Researcher: The target is Activator of Hsp90 ATPase homologue 1/2-like C-terminal domain-containing protein.

Target sequence: MIAEIRKLTDGYIVKFERQFPYTAEEVWSVLTENSKLKKWMPNLQIESLKTAGIIKFDMMGGSFINIDILECQLNSVLEFTWDKDRVRFEIHNEENGTLLLLKEYIHELTDHTPRDVAGWHICLNLFSFVLEGEEKEFSKDEWQQWFEIYKDKIHEVRG

Starting binder: SLKKKVKKEEKEILEIIKKNKDNEEFKKFVAKYLLFFKFFSKLLEFITKEKELKIILDFLKEIKKEAEEFLKKQ

Computed backbone of the complex, before any changes:
């Protein structure tokens, strides 16, 4: 599913929607258990899973930074800082499974923004493979294709 | 070769990060550019197509440029 990108009063929102035939608990486990998280976001490691908790970002070579968890509600919400921006995951129960939302709230569009959005797109594809119990690798060609698509979408939103 | 240029840029970025390990604002700024850096580094061993190597090289040069510009402004 391609992301929806909208201009807000003082920034932008990028919203991904993914539907899964799995429970909220199963989706939450892929989002928050470090052994599963590393398969779709290898730089992240949750240190303290709670509101005002910490996610570590691996800078490589043993160096980390702290990412602040802004909101954590079991099986429902994980929101954290992303430089000047923020990333929010929401899990919603549905009749035949769950709906996962990924919302990125962006203050300013930059030349890096299309790469960032394409990265989240591919992350969510890997997320679904982890739910299915599959181990598929990050595809550089697929990321480049989505980068070109999101570059055009962001250009249109900017005006 | 393009593969050697890619590895050189990768090494230079990591050295910049290492030299600035105590600079938390810099690390927070550059972290978003490092999204999937581990995946790209692992894949480099198997990439032989010139077009793919050039895409990676251009991305790494962008990261290095942004990192250096951030440090100059501090």
């Amino acid at each position: 599913m391609i992301a929806e990108i909208r201009k807000l009063t003082d920034g932008y929102i990028v919203k991904f929607e993914r539907q899964f035939p799995y429970t909220a608990e199963e989706v939450w486990s892929v989002l928050t258990e470090n052994s599963k998280l590393k398969k779709w976001m290898p730089n992240l490691q949750i240190e303290s899973l709670k509101t005002a908790g910490i996610i570590k970002f691996d800078m490589m070579g043993g160096s980390f930074i702290n990412i602040d968890i802004l909101e954590c509600q079991l099986n429902s919400v994980l929101e954290f800082t992303w430089d000047k921006d923020r990333v929010r995951f929401e899990i919603h129960n549905e009749e035949n499974g769950t709906l996962l939302l990924l919302k990125e709230y962006i203050h300013e569009l930059t030349d890096h923004t299309p790469r960032d959005v394409a990265g989240w797109h591919i992350c969510l594809n890997l997320f679904s493979f982890v739910l299915e119990g599959e181990e598929k690798e990050f595809s550089k060609d697929e990321w480049q294709q989505w980068f070109e698509i999101y570059k055009d979408k962001i250009h249109e939103v900017r005006g | 070769s393009l593969k050697k240029k890619v590895k050189k840029e990768e090494k230079e970025i990591l050295e910049i990060i290492k030299k600035n390990k105590d600079n938390e604002e810099f690390k927070k700024f550059v972290a978003k550019y490092l999204l999937f850096f581990k995946f790209f580094s692992k894949l480099l061993e198997f990439i032989t197509k010139e077009k793919e190597l050039k895409i990676i090289l251009d991305f790494l040069k962008e990261i290095k440029k942004e990192a250096e510009e951030f440090l100059k402004k501090q």

Modeller: All structures and effects here are computed predictions of the binding interface, not measurements.

Researcher: What does K32→V do to the binder?

Modeller: Predicted affinity falls, so the parent stays. K32 lies against target W82 and D83, its backbone hydrogen-bonding to target H112. With valine, the binder cannot be placed reliably, so the cause is uncertain.

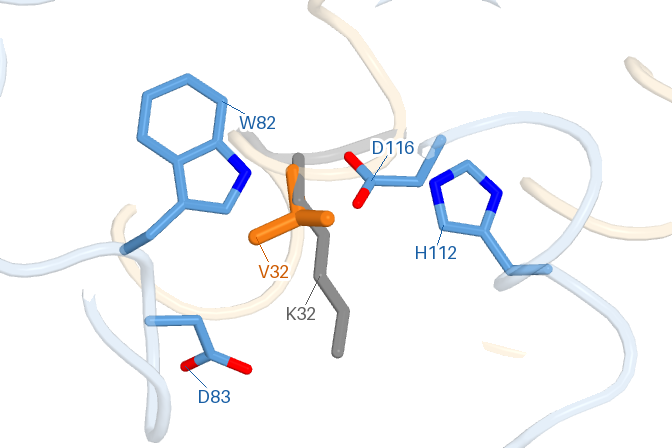
K32→V near target W82, D83 and H112, with the old side chain gray, the new one orange and target residues blue. Dashes in these pictures mark polar contacts in a single prediction; the description keeps to bonds found in a majority of the models.

Researcher: And L35→A + L43→E?

Modeller: Predicted affinity rises sharply, making this the parent. A35 keeps target W82 and trades M41 for F57. Position 43 swaps contact with target F138 for a salt bridge to K140, despite the nearby negative E137. Reduced crowding and charge pairing may both help.

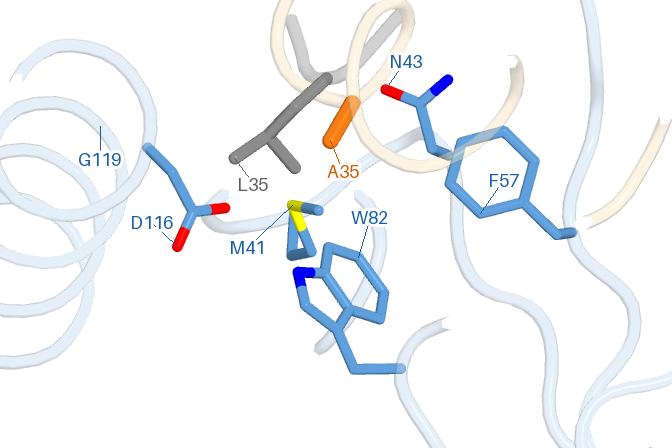
L35→A near target M41, F57 and W82.

Researcher: What about L14→M + E24→I + F29→M?

Modeller: Predicted affinity is about the same, and the parent stays. M14 keeps target M60 and adds G61, while binder positions 24 and 29 hardly engage the target before or after.

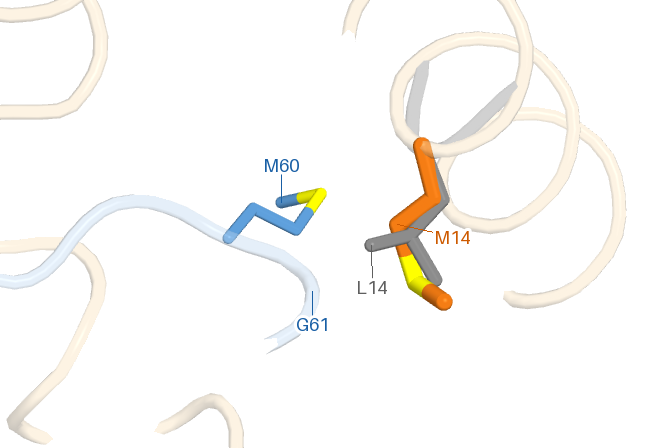
L14→M beside target M60 and G61.

Researcher: How does E62→S fare?

Modeller: The predicted effect is neutral, so it is not kept. Glutamate hydrogen-bonds to target H112 and serine only grazes it, suggesting that bond contributes little here.

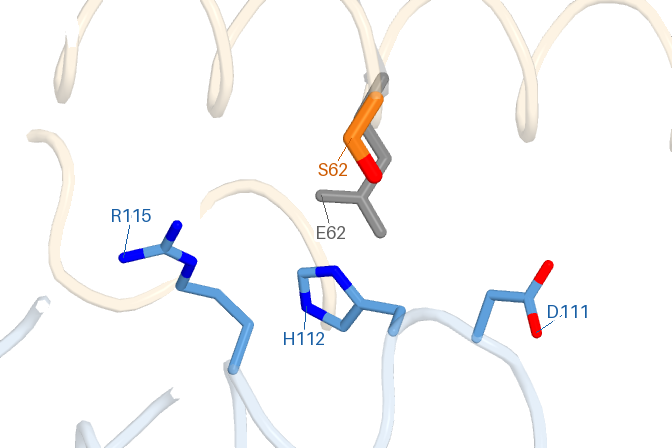
E62→S near target D111, H112 and R115.

Researcher: And E43→A?

Modeller: It is predicted to weaken binding greatly and is dropped. Alanine loses the salt bridge to target K140 and makes no lasting contact, suggesting that the charge pair matters in this parent.

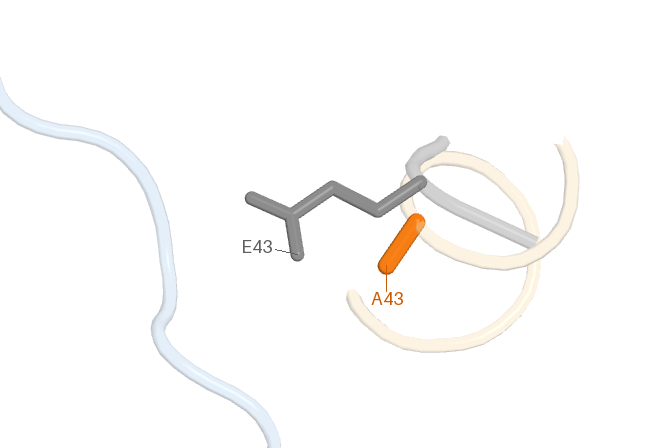
E43→A, with the old binder laid onto the new pose.

Researcher: What happens with A35→Y?

Modeller: Predicted affinity falls, so alanine stays. Tyrosine adds target M41 and hydrogen bonds to D116, but binder E10 and I13 leave target M60, and binder A31 leaves target I65. The bulky ring may shift how the binder sits.

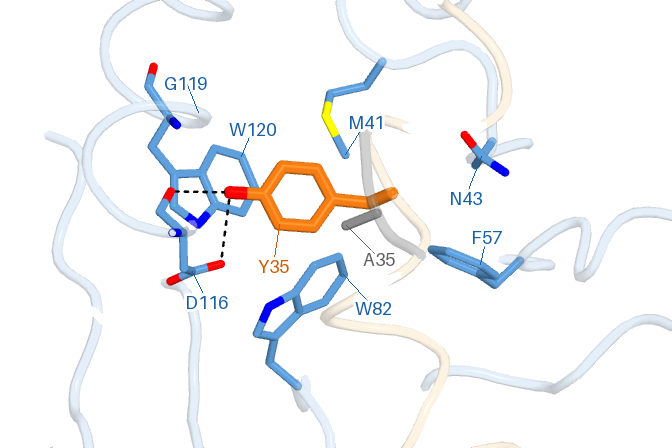
A35→Y among target M41, F57, W82 and D116.

Researcher: And F39→H?

Modeller: This candidate is more likely to bind, by the model, and becomes the parent. Histidine loses target L126 but keeps W40, P42, C123 and F138, and hydrogen-bonds to the W40 backbone. A polar ring probably suits this hydrophobic patch because it can also satisfy the backbone.

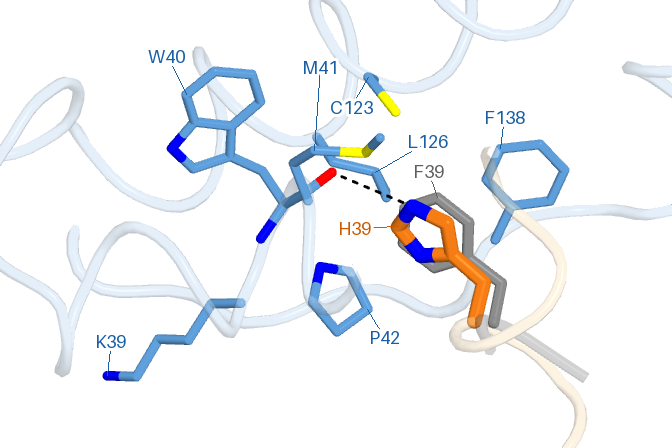
F39→H among target W40, P42, C123 and F138.

Researcher: What about A31→Q + F59→I?

Modeller: The predicted effect is negative, and neither is kept. Q31 retains target F57 but loses I65, perhaps being too long and polar for that surface. I59 still meets target R115 and W143, though losing the aromatic ring could also cost something.

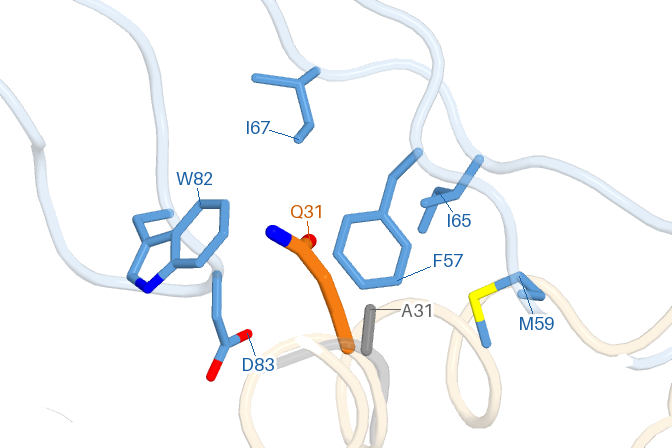
A31→Q near target F57 and I65.

Researcher: How does I17→V + K28→R + F46→K fare?

Modeller: Predicted affinity rises, and all three carry forward. V17 preserves contact with target M59, and position 46 still has no stable partner. Where K28 only brushes target I65 and D83, arginine hydrogen-bonds to the target's N66 backbone. Its longer reach may help, but no candidate isolates it.

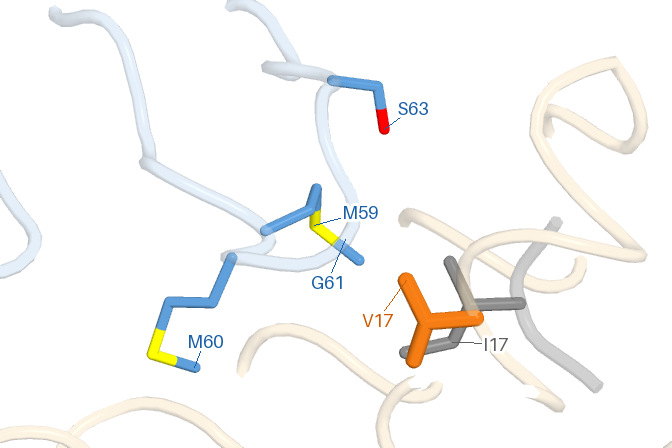
I17→V near target M59 and M60.

Researcher: And F29→H + L34→V?

Modeller: The pair is predicted to weaken binding, so the parent stands. Position 29 still skims target D83, and V34 keeps target F57, M59 and M60. However, binder V17 and K27 lose target M59, and binder K32 loses target W82, hinting at disturbed packing nearby.

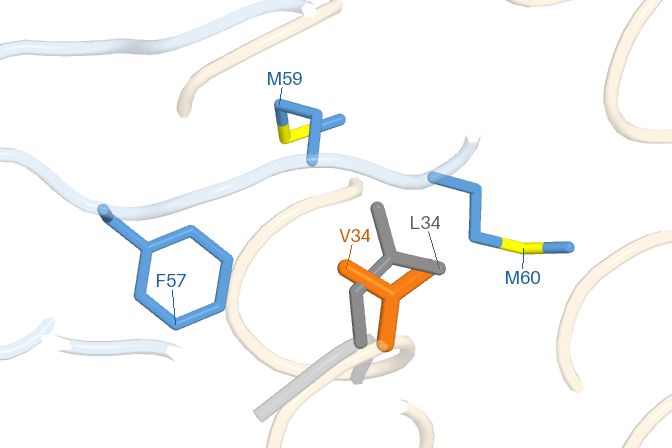
L34→V beside target F57, M59 and M60.

Researcher: What does E52→D do?

Modeller: Predicted affinity falls steeply, so glutamate stays. Aspartate still touches target K140 but loses the salt bridge. Being one carbon shorter, it probably cannot position its charge as well.

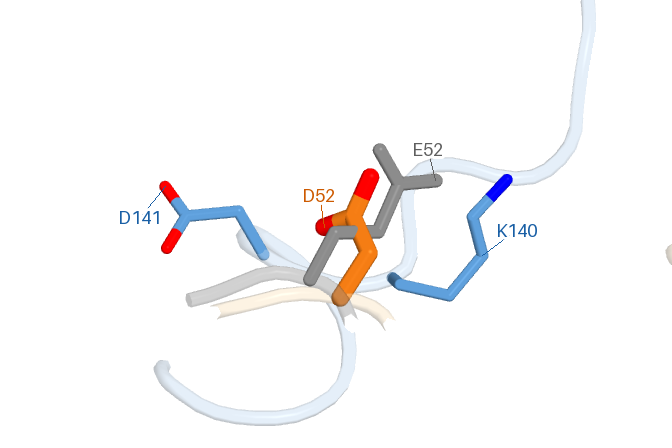
E52→D beside target K140 and D141.

Researcher: And I63→V?

Modeller: The candidate is less likely to bind, by the model, and is set aside. Neither residue contacts the target consistently. Binder K38 loses its hydrogen bond to the target's P42 backbone, and binder H39 its packing against target W40, so the effect may be indirect.

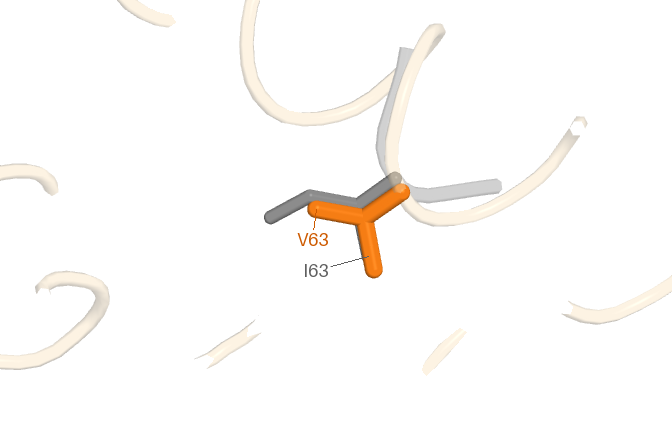
I63→V on the binder.

Researcher: What about F29→R + K42→R + F59→D?

Modeller: The predicted effect is strongly negative, and none is kept. R29 gains a salt bridge to target D83 but approaches the positive K84. Position 42 switches its bridge from target E137 to E135. D59 trades packing against target W143 for a bridge to R115, while binder E52 loses its bridge to target K140. The new charge pairs apparently cannot repay those losses.

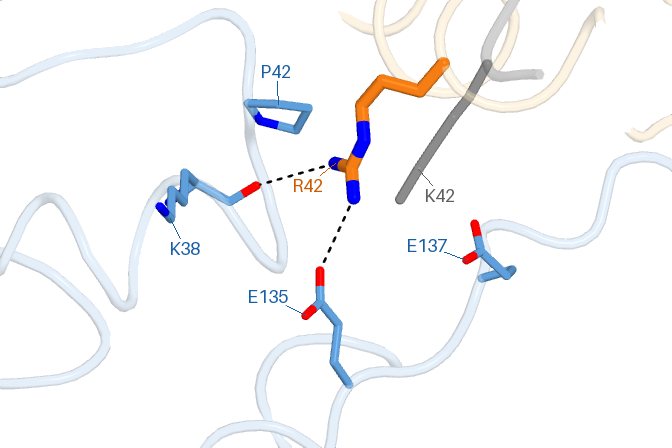
K42→R near target P42, E135 and E137.

Researcher: And K7→E + F29→H + E62→S?

Modeller: Together they are predicted to strengthen binding, giving a new parent. Position 7 stays off the interface. H29 hydrogen-bonds to target D83, which phenylalanine only grazes, and S62 keeps target R115 while hydrogen-bonding to H112. These bonds may explain the gain, though neither appears in the earlier candidates with those mutations, so context seems to matter.

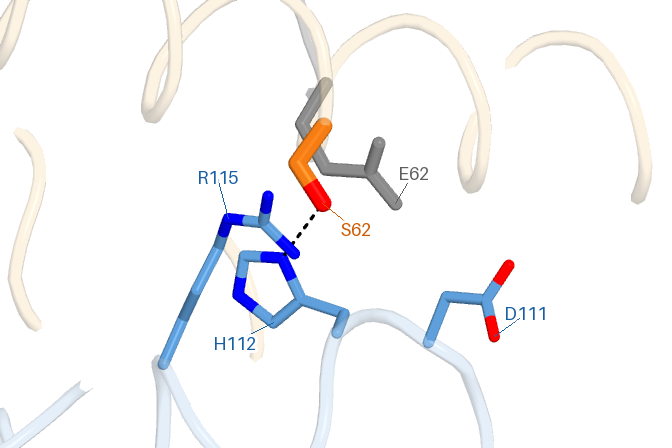
E62→S beside target D111, H112 and R115.

Researcher: How does K49→T + E52→D fare?

Modeller: Predicted affinity falls, and the parent stays. Loop position 49 has no stable target partner either way. Aspartate again loses the salt bridge to target K140, although both mutations could contribute.

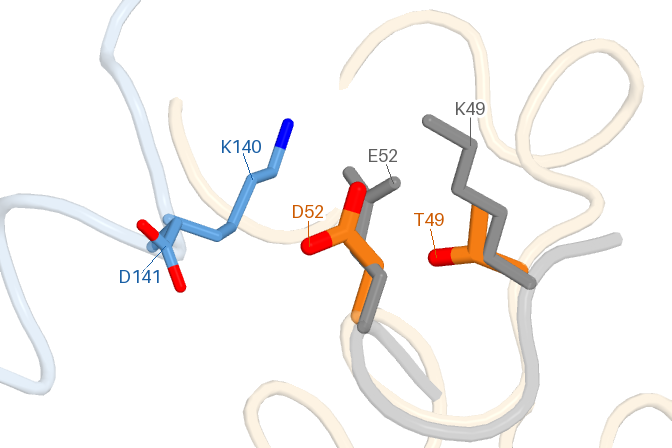
K49→T + E52→D, with target K140 and D141.

Researcher: And K49→T alone?

Modeller: Predicted affinity falls sharply, so lysine stays. Contacts at 49 do not explain it. Binder K42 loses its salt bridge to target E137, and binder E43 approaches that same negative residue, so the loop may rearrange. The milder loss alongside E52→D suggests these effects do not simply add.

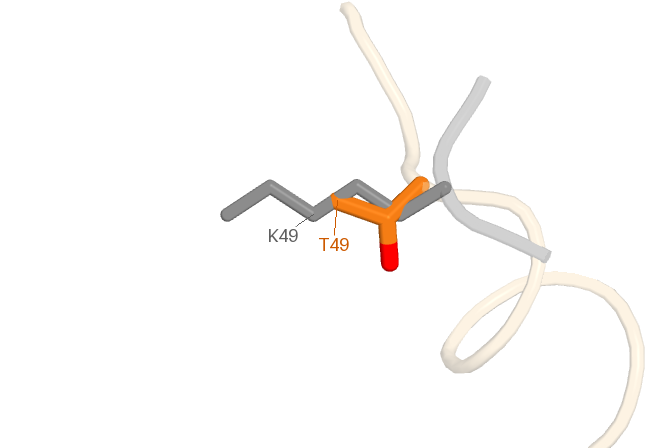
K49→T on the binder.

Researcher: What about K49→T + L53→Y + E66→I?

Modeller: This candidate is much less likely to bind, by the model, and is dropped. Positions 49 and 53 make no lasting target contact, and I66 keeps target H112. Binder K42 again loses target E137, echoing K49→T alone.

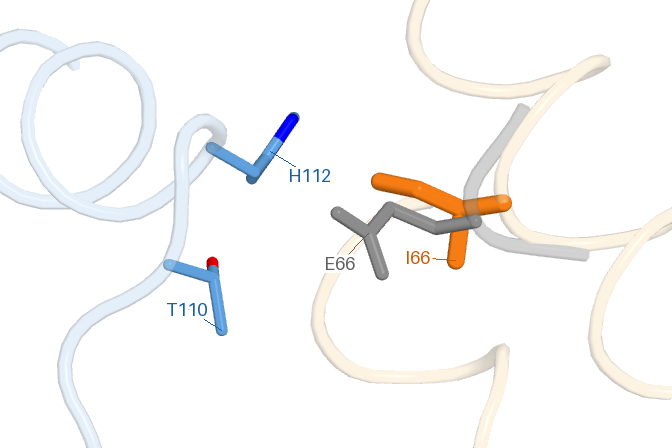
E66→I near target T110 and H112.

Researcher: And H39→F + I55→M + E66→W?

Modeller: They are predicted to weaken binding greatly, so the parent stands. F39 touches more hydrophobic surface but loses the hydrogen bond to the target's W40 backbone. M55 keeps target Q144 but loses K140 and W143, and W66 leaves target H112. Any of these losses could contribute.

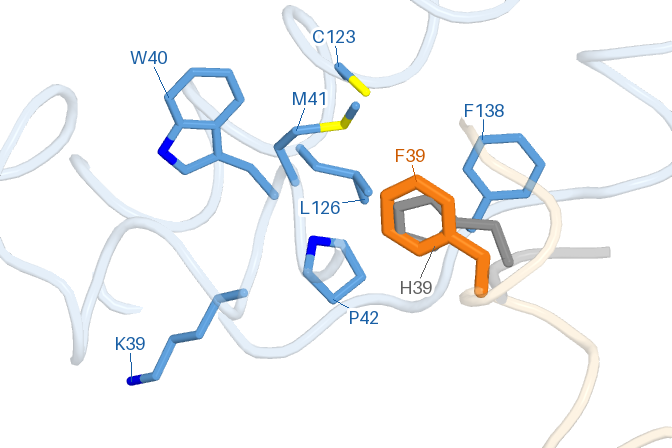
H39→F among target W40, P42, L126 and F138.

Researcher: Which design is best overall?

Modeller: The one carrying K7→E + I17→V + K28→R + F29→H + L35→A + F39→H + L43→E + F46→K + E62→S. Its predicted affinity is far above the start's, and its interface is modelled with confidence.

Final sequence: SLKKKVEKEEKEILEIVKKNKDNEEFKRHVAKYLAFFKHFSKELEKITKEKELKIILDFLKSIKKEAEEFLKKQ

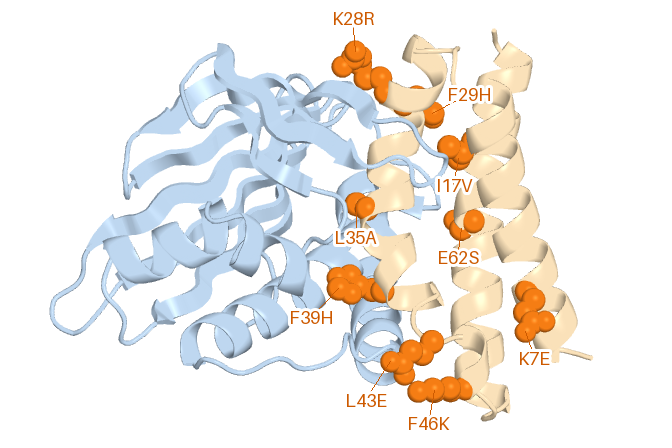
The final complex, with the target pale blue, the binder pale orange and side chains that differ from the start as orange spheres.

Researcher: What does this target want from a binder?

Modeller: The predictions favor a largely hydrophobic face on the binder's second helix. Small A31 and A35 sit against target F57, L34 and F37 against target M60, F36 against target W120 and C123, and F40 against target F138 and W143. From the third helix, I55 and F59 also cover target W143.

Around that face, they favor well-placed polar groups: histidine at 39 for the target's W40 backbone, K32 for target D83 and D85, K38 for target D58, K42 for target E137, and glutamate at 52 for target K140. Binder R28, H29 and S62 add hydrogen bonds, though their support comes only from combined mutations.

The predictions disfavor tyrosine at 35, valine at 32 and a shorter acid at 52. They also favor keeping binder E43, K49 and I63, which lack stable target contacts in the final complex but each do better than the replacement tried.